Nanobody design against the pilus assembly protein PilZ

This site on the Sphingomonadaceae pilus assembly protein PilZ poses a problem of mixed chemistry. Arginines and acidic side chains surround small nonpolar patches on its strands, so a binder has to cover those patches without burying a charge that has no partner. Every structure and binding outcome here comes from computation, and nothing has been measured.

Target sequence: MGREALNQRDNRRAMRLDVRLAAGLREPGSSQRFDVDVIDLSVVGFRCETSFTLVTGSAVFVTIPGLGPLECTVAWRRGYIYGCEFDRPLHNAVFDHIAAQHRKL

Starting nanobody sequence: EVQLQASGGGLVQPGGSLRLSCAASGITVSTYGMSWYRQAPGKQREVVATINIGGSTTYQDSVEGRFTISRDMAKNTVYLQMNSLKPEDTAVYFCNAYLWGFDEYDYWGQGTQVTVSS

Co-folded model of the target and the binder:
């Protein structure tokens, strides 16, 4: 019941899209990729599942198939789920592209 | 427990400046996203400025170029520098701490009144 809608200017309330999206995370200066499953997404961030340990507060790049790497910060961890926030909100066209190709219903 | 104490509001003439402060306790401002919201009488609360956990800032279109959000880690405080104030900026301003995607709870401070009037 905690789904958000309505006010596009409130980034916490930006539309969240349930997805099932294979992606990679990479720390700056490293070639090592951590495979993650993105489970939801908005213009400001995403949640993902992985058994790899990421450091809360660290910068990472997320690579979504068909897009270049996007800078984000690991915000929190709960079990195997991480919340990550994009350093800059996605452009609406990028979000719409992802939504059109990866929506989970 | 977590407390966010907003201060620095007041009465100012159009074109003037104010700096709002949000002193945090119970959390560290560098480990949360921090936002300023405002609510004018009869209107919905709206986000004005955000500094995310990674330090990037975003602004409502109507305040971009006039307002600046910043963090002072040593004082565990978030600021909103408001320049070139207009009557439409009149509102109660609230600070907020959040973790995006953590749906259960975020933290809100008390409001501080900003009034821009001739």
């Amino acid at each position: 019941m905690g789904r958000e809608a309505l006010n596009q200017r409130d980034n916490r309330r930006a539309m969240r899209l349930d997805v099932r999206l294979a992606a990679g995370l990479r720390e700056p200066g490293s070639s090592q990729r951590f495979d993650v499953d993105v489970i939801d997404l908005s213009v400001v961030g995403f949640r993902c599942e992985t058994s790899f340990t990421l450091v809360t507060g660290s910068a990472v790049f997320v690579t979504i198939p068909g897009l270049g790497p996007l800078e984000c910060t690991v915000a929190w961890r709960r079990g195997y789920i991480y919340g990550c926030e994009f350093d800059r909100p996605l452009h609406n066209a990028v979000f719409d592209h992802i939504a059109a190709q990866h929506r989970k219903l | 427990e977590v407390q966010l104490q907003a201060s620095g509001g007041g009465l100012v003439q159009p074109g003037g400046s104010l700096r709002l402060s949000c002193a945090a306790s119970g959390i560290t401002v560098s480990t949360y996203g921090m936002s300023w919201y405002r609510q004018a009488p009869g209107k919905q609360r709206e986000v004005v400025a955000t500094i995310n956990i990674g330090g990037s800032t975003t602004y409502q279109d109507s305040v971009e170029g006039r307002f600046t959000i910043s963090r002072d880690m040593a004082k565990n405080t978030v600021y909103l520098q408001m320049n070139s104030l207009k009557p439409e900026d009149t509102a109660v301003y609230f600070c907020n701490a959040y973790l995006w995607g953590f749906d259960e709870y975020d933290y809100w401070g008390q409001g501080t009144q900003v009034t821009v009037s001739s």

Residues are numbered sequentially along each chain, not by an antibody scheme. At the start, the binder's CDR2 lies against target Thr73, Ala75 and Glu85 through Asp87. Its CDR3 packs around target Val44 and Trp76 and forms salt bridges with target Arg12, Arg16 and Arg78, while its framework reaches target Asp10 and Arg12. Each design is made from, and compared with, the working design, meaning the best so far. All substitutions are in the binder.

Design 1. With p.Asp103Thr and p.Asp106Ala in CDR3, the binder is predicted to bind less tightly. Binder Asp103 pairs with target Arg16, and binder Asp106 with target Arg12. Neutral replacements cannot form these salt bridges, and the variant has no reliable pose. Lost charge pairing is a plausible cause, though the share of each substitution is unknown. Neither is kept.

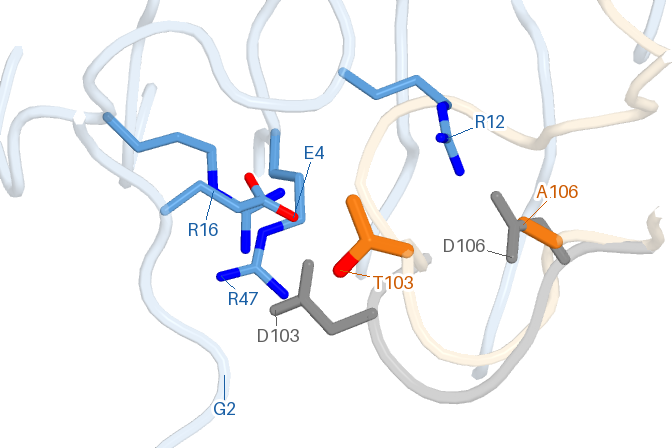
Substitutions p.Asp103Thr and p.Asp106Ala laid onto the earlier pose near target Arg12, Arg16 and Arg47, with old side chains gray, new ones orange and target residues blue. Dashes in these pictures mark polar contacts in a single prediction; the text counts only contacts that most of the models share.

Design 2. In the p.Trp100Thr variant, predicted recognition of the target is poorer than in the working design. Binder Trp100, in CDR3, rests against target Arg16, Ser42, Val44, Gly45 and Phe46, with hydrogen bonds to target Ser42 and, through its backbone, target Trp76. Threonine covers far less surface, and no dependable pose emerges. In this sequence context, the rest of the interface seems unable to make up for the missing ring. Tryptophan stays.

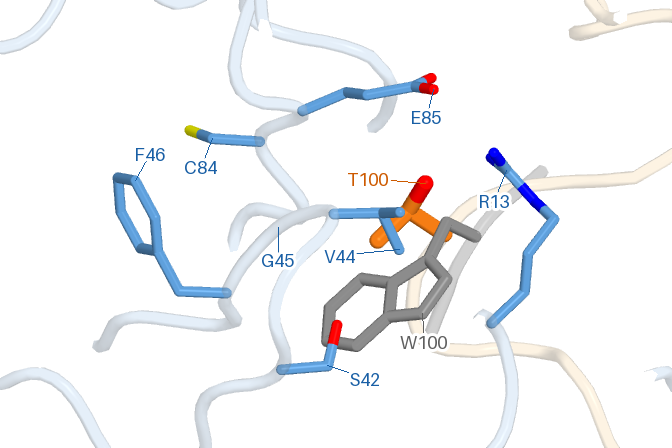
Substitution p.Trp100Thr with target Ser42, Val44, Gly45, Phe46 and Glu85.

Design 3. The CDR2 substitution p.Ile53Leu leaves the nanobody about an equally good binder, by prediction. Leucine, like isoleucine, packs against target Thr73 and Ala75, a small patch suited to an aliphatic side chain. The pose shifts and the binder backbone gains a hydrogen bond to target Glu85, with no evident benefit. The working design is unchanged.

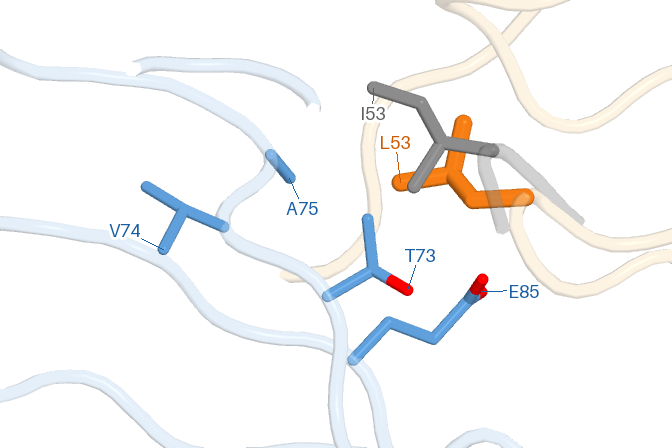
Substitution p.Ile53Leu with target Thr73, Ala75 and Glu85.

Design 4. For p.Asn52Arg with p.Ile53Lys, both in CDR2, the computed effect on binding is unfavorable. Binder Asn52 lies against target Glu85 and hydrogen bonds to the backbone of target Phe86 and Asp87, while binder Ile53 covers the adjacent patch. The variant cannot be placed with confidence. Despite the nearby target acids, long cationic side chains may fit this close approach badly, and either could be responsible. Both are dropped.

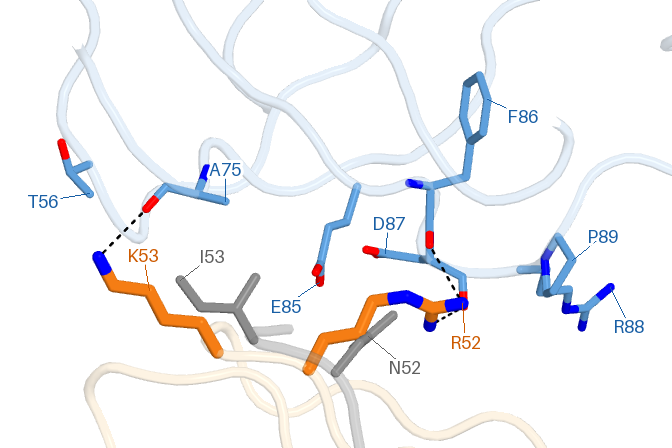
Substitutions p.Asn52Arg and p.Ile53Lys with target Ala75, Glu85, Phe86 and Asp87.

Design 5. With p.Tyr98Phe in place, modelled binding is weaker than for the working design. Binder Tyr98, in CDR3, packs against target Arg12 and Glu85 and hydrogen bonds to that glutamate. Phenylalanine keeps the ring but lacks the hydroxyl, and its pose is uncertain. This suggests that the hydroxyl helps the ring sit between charged neighbors. Tyrosine is retained.

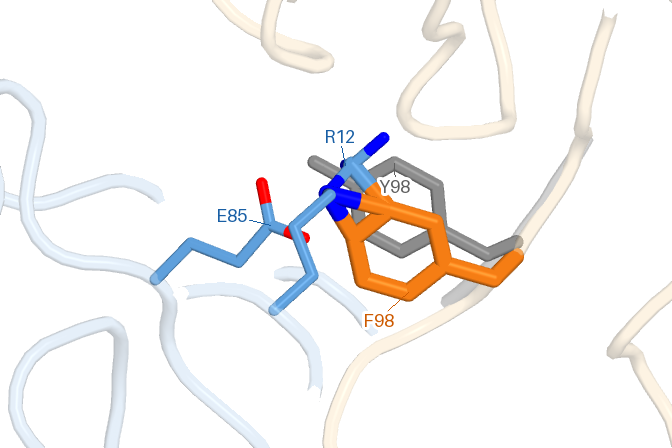
Substitution p.Tyr98Phe with target Arg12 and Glu85.

Design 6. With p.Gly101Leu and p.Asp103Glu in CDR3, the binder is expected to hold the target less tightly. Binder Gly101 only grazes target Arg16, Arg47 and Trp76, and binder Asp103 pairs with target Arg16. No reliable pose is found. Leucine may crowd the loop or restrict its backbone, or the longer glutamate may misplace the charge. Neither is carried forward.

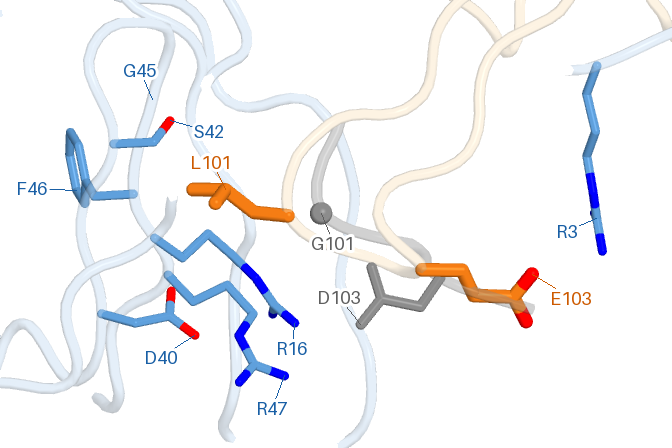
Substitutions p.Gly101Leu and p.Asp103Glu with target Arg16, Phe46 and Arg47.

Design 7. In the variant with p.Phe102Tyr and p.Asp103Trp, computed recognition falls below that of the working design. Binder Phe102 packs against target Trp76 and Arg78, and tyrosine adds only a hydroxyl. Tryptophan at binder position 103 replaces the charged partner of target Arg16 with a bulky ring. That seems the more disruptive change, but the pose is unresolved and neither is tested alone. Both are set aside.

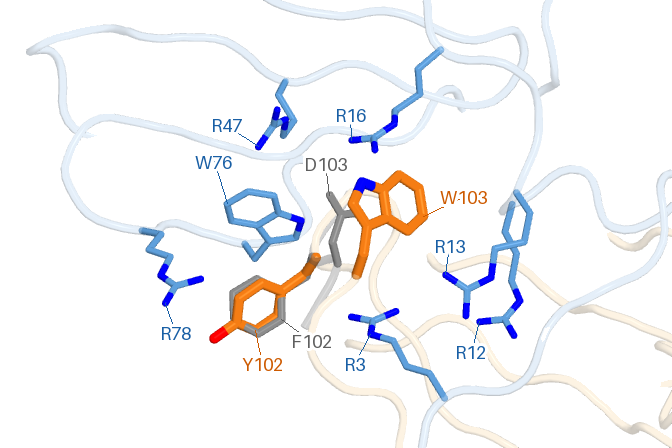
Substitutions p.Phe102Tyr and p.Asp103Trp with target Arg16, Trp76 and Arg78.

Design 8. Together, p.Ile53Leu and p.Ser56His in CDR2 make the nanobody a stronger predicted binder. Binder Leu53 makes the contacts seen in design 3. Binder Ser56 lies against target Asp87 and hydrogen bonds to its backbone, whereas histidine reaches further along the loop, packing against target Arg88 and Pro89 and hydrogen bonding to the arginine. Since leucine alone makes little difference, the polar histidine ring probably supplies the gain, perhaps with leucine's help. This becomes the working design.

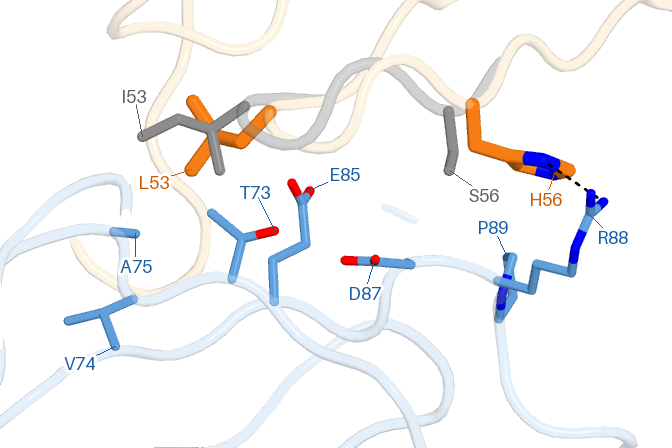
Substitutions p.Ile53Leu and p.Ser56His with target Thr73, Ala75, Arg88 and Pro89.

Design 9. For p.Leu53Glu, the predicted effect on binding is strongly unfavorable. Binder Leu53 covers target Thr73 and Ala75, with its backbone bonded to target Glu85. The variant has no trustworthy pose. A carboxylate here would probably shed water against a largely nonpolar patch while facing another acid, which fits the tolerance for both isoleucine and leucine. Leucine stays.

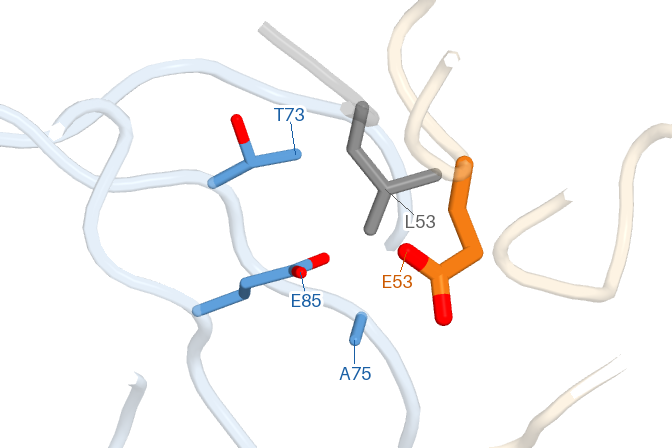
Substitution p.Leu53Glu with target Thr73, Ala75 and Glu85.

Design 10. With p.Gly54Ala in place, predicted binding is stronger than for the working design. Binder Gly54, in CDR2, scarcely reaches target Thr73 and Asp87, while alanine packs against Asp87. The methyl group probably fills a small gap and may also steady the loop. The substitution joins the working design.

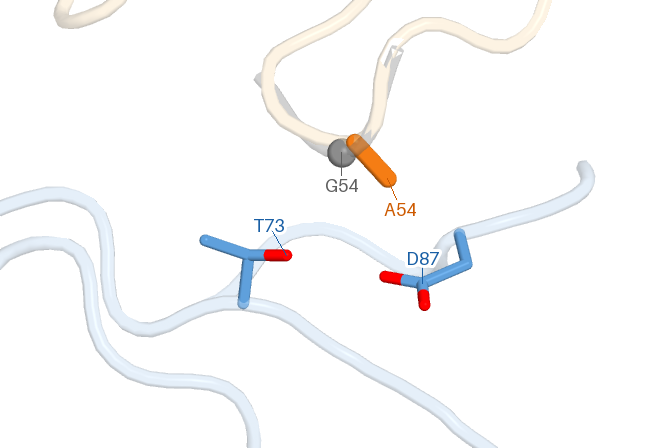
Substitution p.Gly54Ala with target Thr73 and Asp87.

Design 11. With p.Tyr98Trp, the modelled binder holds the target less tightly. In the current working design, binder Tyr98 packs against target Arg12, and tryptophan does the same, so the contacts do not explain the loss. Together with design 5, this suggests that an aromatic ring alone is not enough. Tyrosine remains.

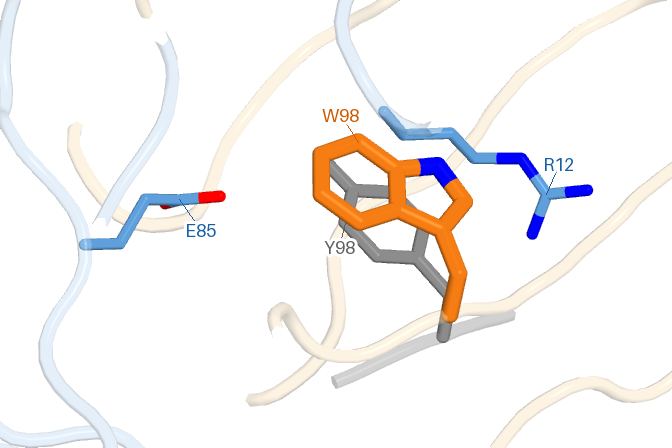
Substitution p.Tyr98Trp with target Arg12 and Glu85.

Design 12. In the variant with p.Tyr98Asn and p.Trp100Phe, predicted recognition is poorer than in the working design. Binder Asn98 still lies against target Arg12. Binder Phe100 packs against target Gly45, Trp76, Gly83 and Cys84 and bonds to target Ser42 through its backbone, giving up tryptophan's packing on target Arg16, Val44 and Phe46. As the pose shifts, binder Leu99 gains target Ala75, and binder Phe102 gains target Arg16 and Asp40. However, binder Tyr37, Val47 and Asn52 lose contacts with target Arg12, Asp10 and Phe86, respectively. The trade seems a poor one, but it cannot be assigned to either substitution. Neither is kept.

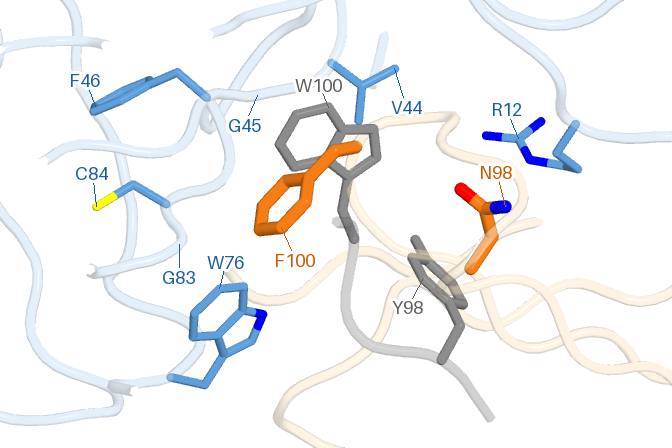
Substitutions p.Tyr98Asn and p.Trp100Phe with target Arg12, Gly45, Trp76, Gly83 and Cys84.

Design 13. The pair p.His56Gln and p.Gly101Glu leaves the nanobody a much weaker binder in the prediction. Glutamine removes the ring that rests against target Arg88. Glutamate replaces a glycine that only brushes target Arg16, Arg47 and Trp76, and no credible pose results. The nearby arginines might welcome an acid, but the loop may need glycine's small size or flexibility. The lost histidine could equally be the cause. Both substitutions are discarded.

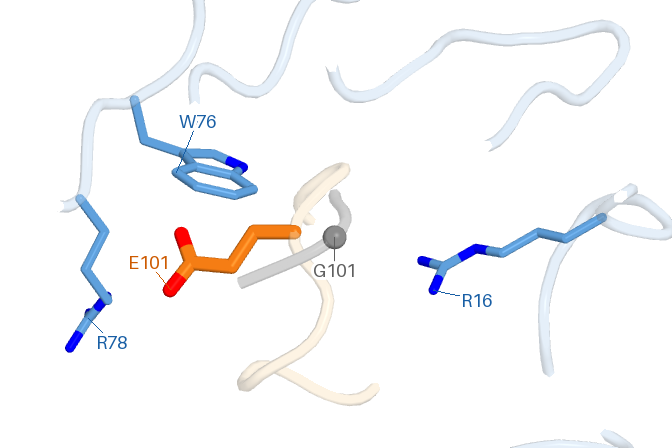
Substitution p.Gly101Glu with target Arg16, Trp76 and Arg78.

Design 14. For p.Trp100Thr, now made alongside binder Leu53, Ala54 and His56, the computed effect on binding is strongly favorable. Threonine gives up tryptophan's contacts with target Arg16, Ser42, Gly45 and Phe46. It keeps the packing on target Val44 and the backbone hydrogen bond to target Trp76, and adds packing and a hydrogen bond to target Glu85. The pose shifts, and the backbones of binder Asp106 and Trp108 pair with those of target Glu4 and Gly2. The backbone of binder Arg45 bonds to target Arg12, while binder Tyr37 loses its hydrogen bonds to target Asp10 and Arg12, and binder Val47 leaves target Asp10. The contrast with design 2 suggests that the revised CDR2 anchors the binder well enough for a smaller residue to let CDR3 settle into a better arrangement. This becomes the working design.

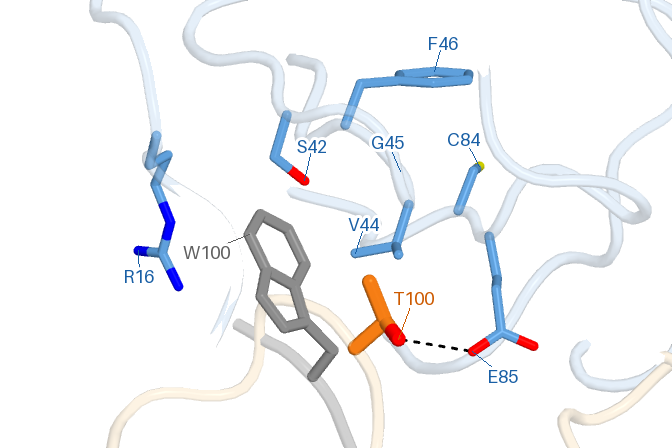
Substitution p.Trp100Thr with target Ser42, Val44, Phe46 and Glu85.

Design 15. With p.Leu99Lys in place, expected binding is weaker than for the working design. Binder Leu99, in CDR3, packs against target Trp76. Lysine keeps that contact and adds a hydrogen bond to the backbone of target Ala75, but the pose moves. Binder Tyr37 and Asp106 regain their bonds to target Asp10 and Arg12, while binder Arg45, Asp103 and Tyr105 lose contacts with target Arg12, Arg47 and Arg3, respectively. The new bond apparently does not repay this partial return to the earlier arrangement. Leucine is retained.

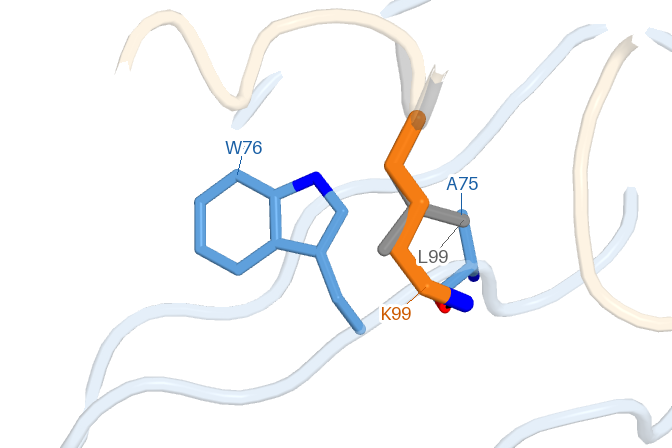
Substitution p.Leu99Lys with target Ala75 and Trp76.

Design 16. With p.Asp103Pro and p.Asp106Asn, the binder is predicted to bind far less tightly. Binder Asp103 forms salt bridges with target Arg16 and Arg47, whereas proline makes no lasting contact. Binder Asp106 pairs with target Arg13, packs against target Leu6 and bonds to the backbone of target Glu4, whereas asparagine merely grazes target Asn11. The pose shifts, binder Tyr105 and Tyr107 leave target Arg3, and binder Arg45 loses its bond to target Arg12. Lost charge is a likely cause, as in design 1, though proline may also distort the loop. Neither substitution is kept.

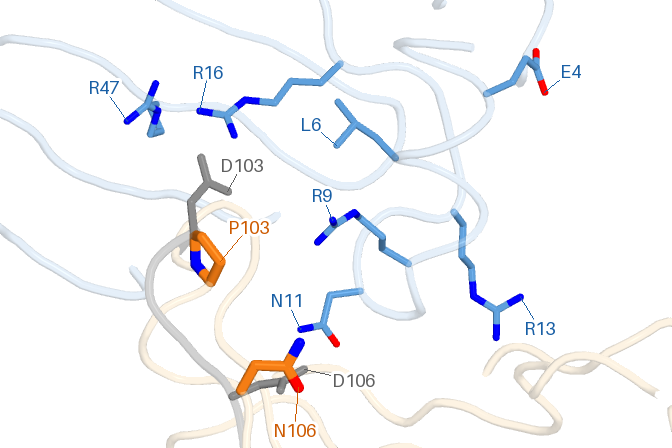
Substitutions p.Asp103Pro and p.Asp106Asn with target Glu4, Leu6, Arg13, Arg16 and Arg47.

The best overall is design 14, which carries p.Ile53Leu, p.Gly54Ala, p.Ser56His and p.Trp100Thr. It is predicted to bind far better than the starting nanobody, and its interface is modelled with confidence.

Final sequence: EVQLQASGGGLVQPGGSLRLSCAASGITVSTYGMSWYRQAPGKQREVVATINLAGHTTYQDSVEGRFTISRDMAKNTVYLQMNSLKPEDTAVYFCNAYLTGFDEYDYWGQGTQVTVSS

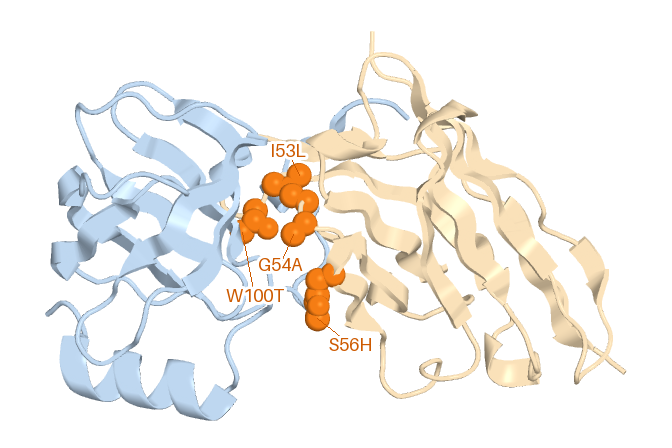
The final complex, with the target pale blue, the binder pale orange and side chains that differ from the start as orange spheres.

In CDR2, the predictions favor Asn52 against the backbone of target Phe86 and Asp87, an aliphatic residue at 53 over target Thr73 and Ala75, alanine at 54 against target Asp87, and histidine at 56 on target Arg88 and Pro89. In CDR3, they favor tyrosine at 98, which finally rests on target Arg13, with Leu99 and Phe102 on target Trp76. Position 100 depends on context: tryptophan is preferred with the original CDR2, and threonine, bonded to target Glu85, with the revised one. Aspartates at binder positions 103 and 106 meet target Arg16, Arg47 and Arg13, while binder residues 105 to 108 lie along the target's N-terminal segment.

The predictions argue against an acid at binder position 53, lysine at 99, and phenylalanine or tryptophan at 98. They also disfavor basic residues at 52 and 53, enlarging Gly101 and replacing the aspartates, although that evidence comes only from paired substitutions.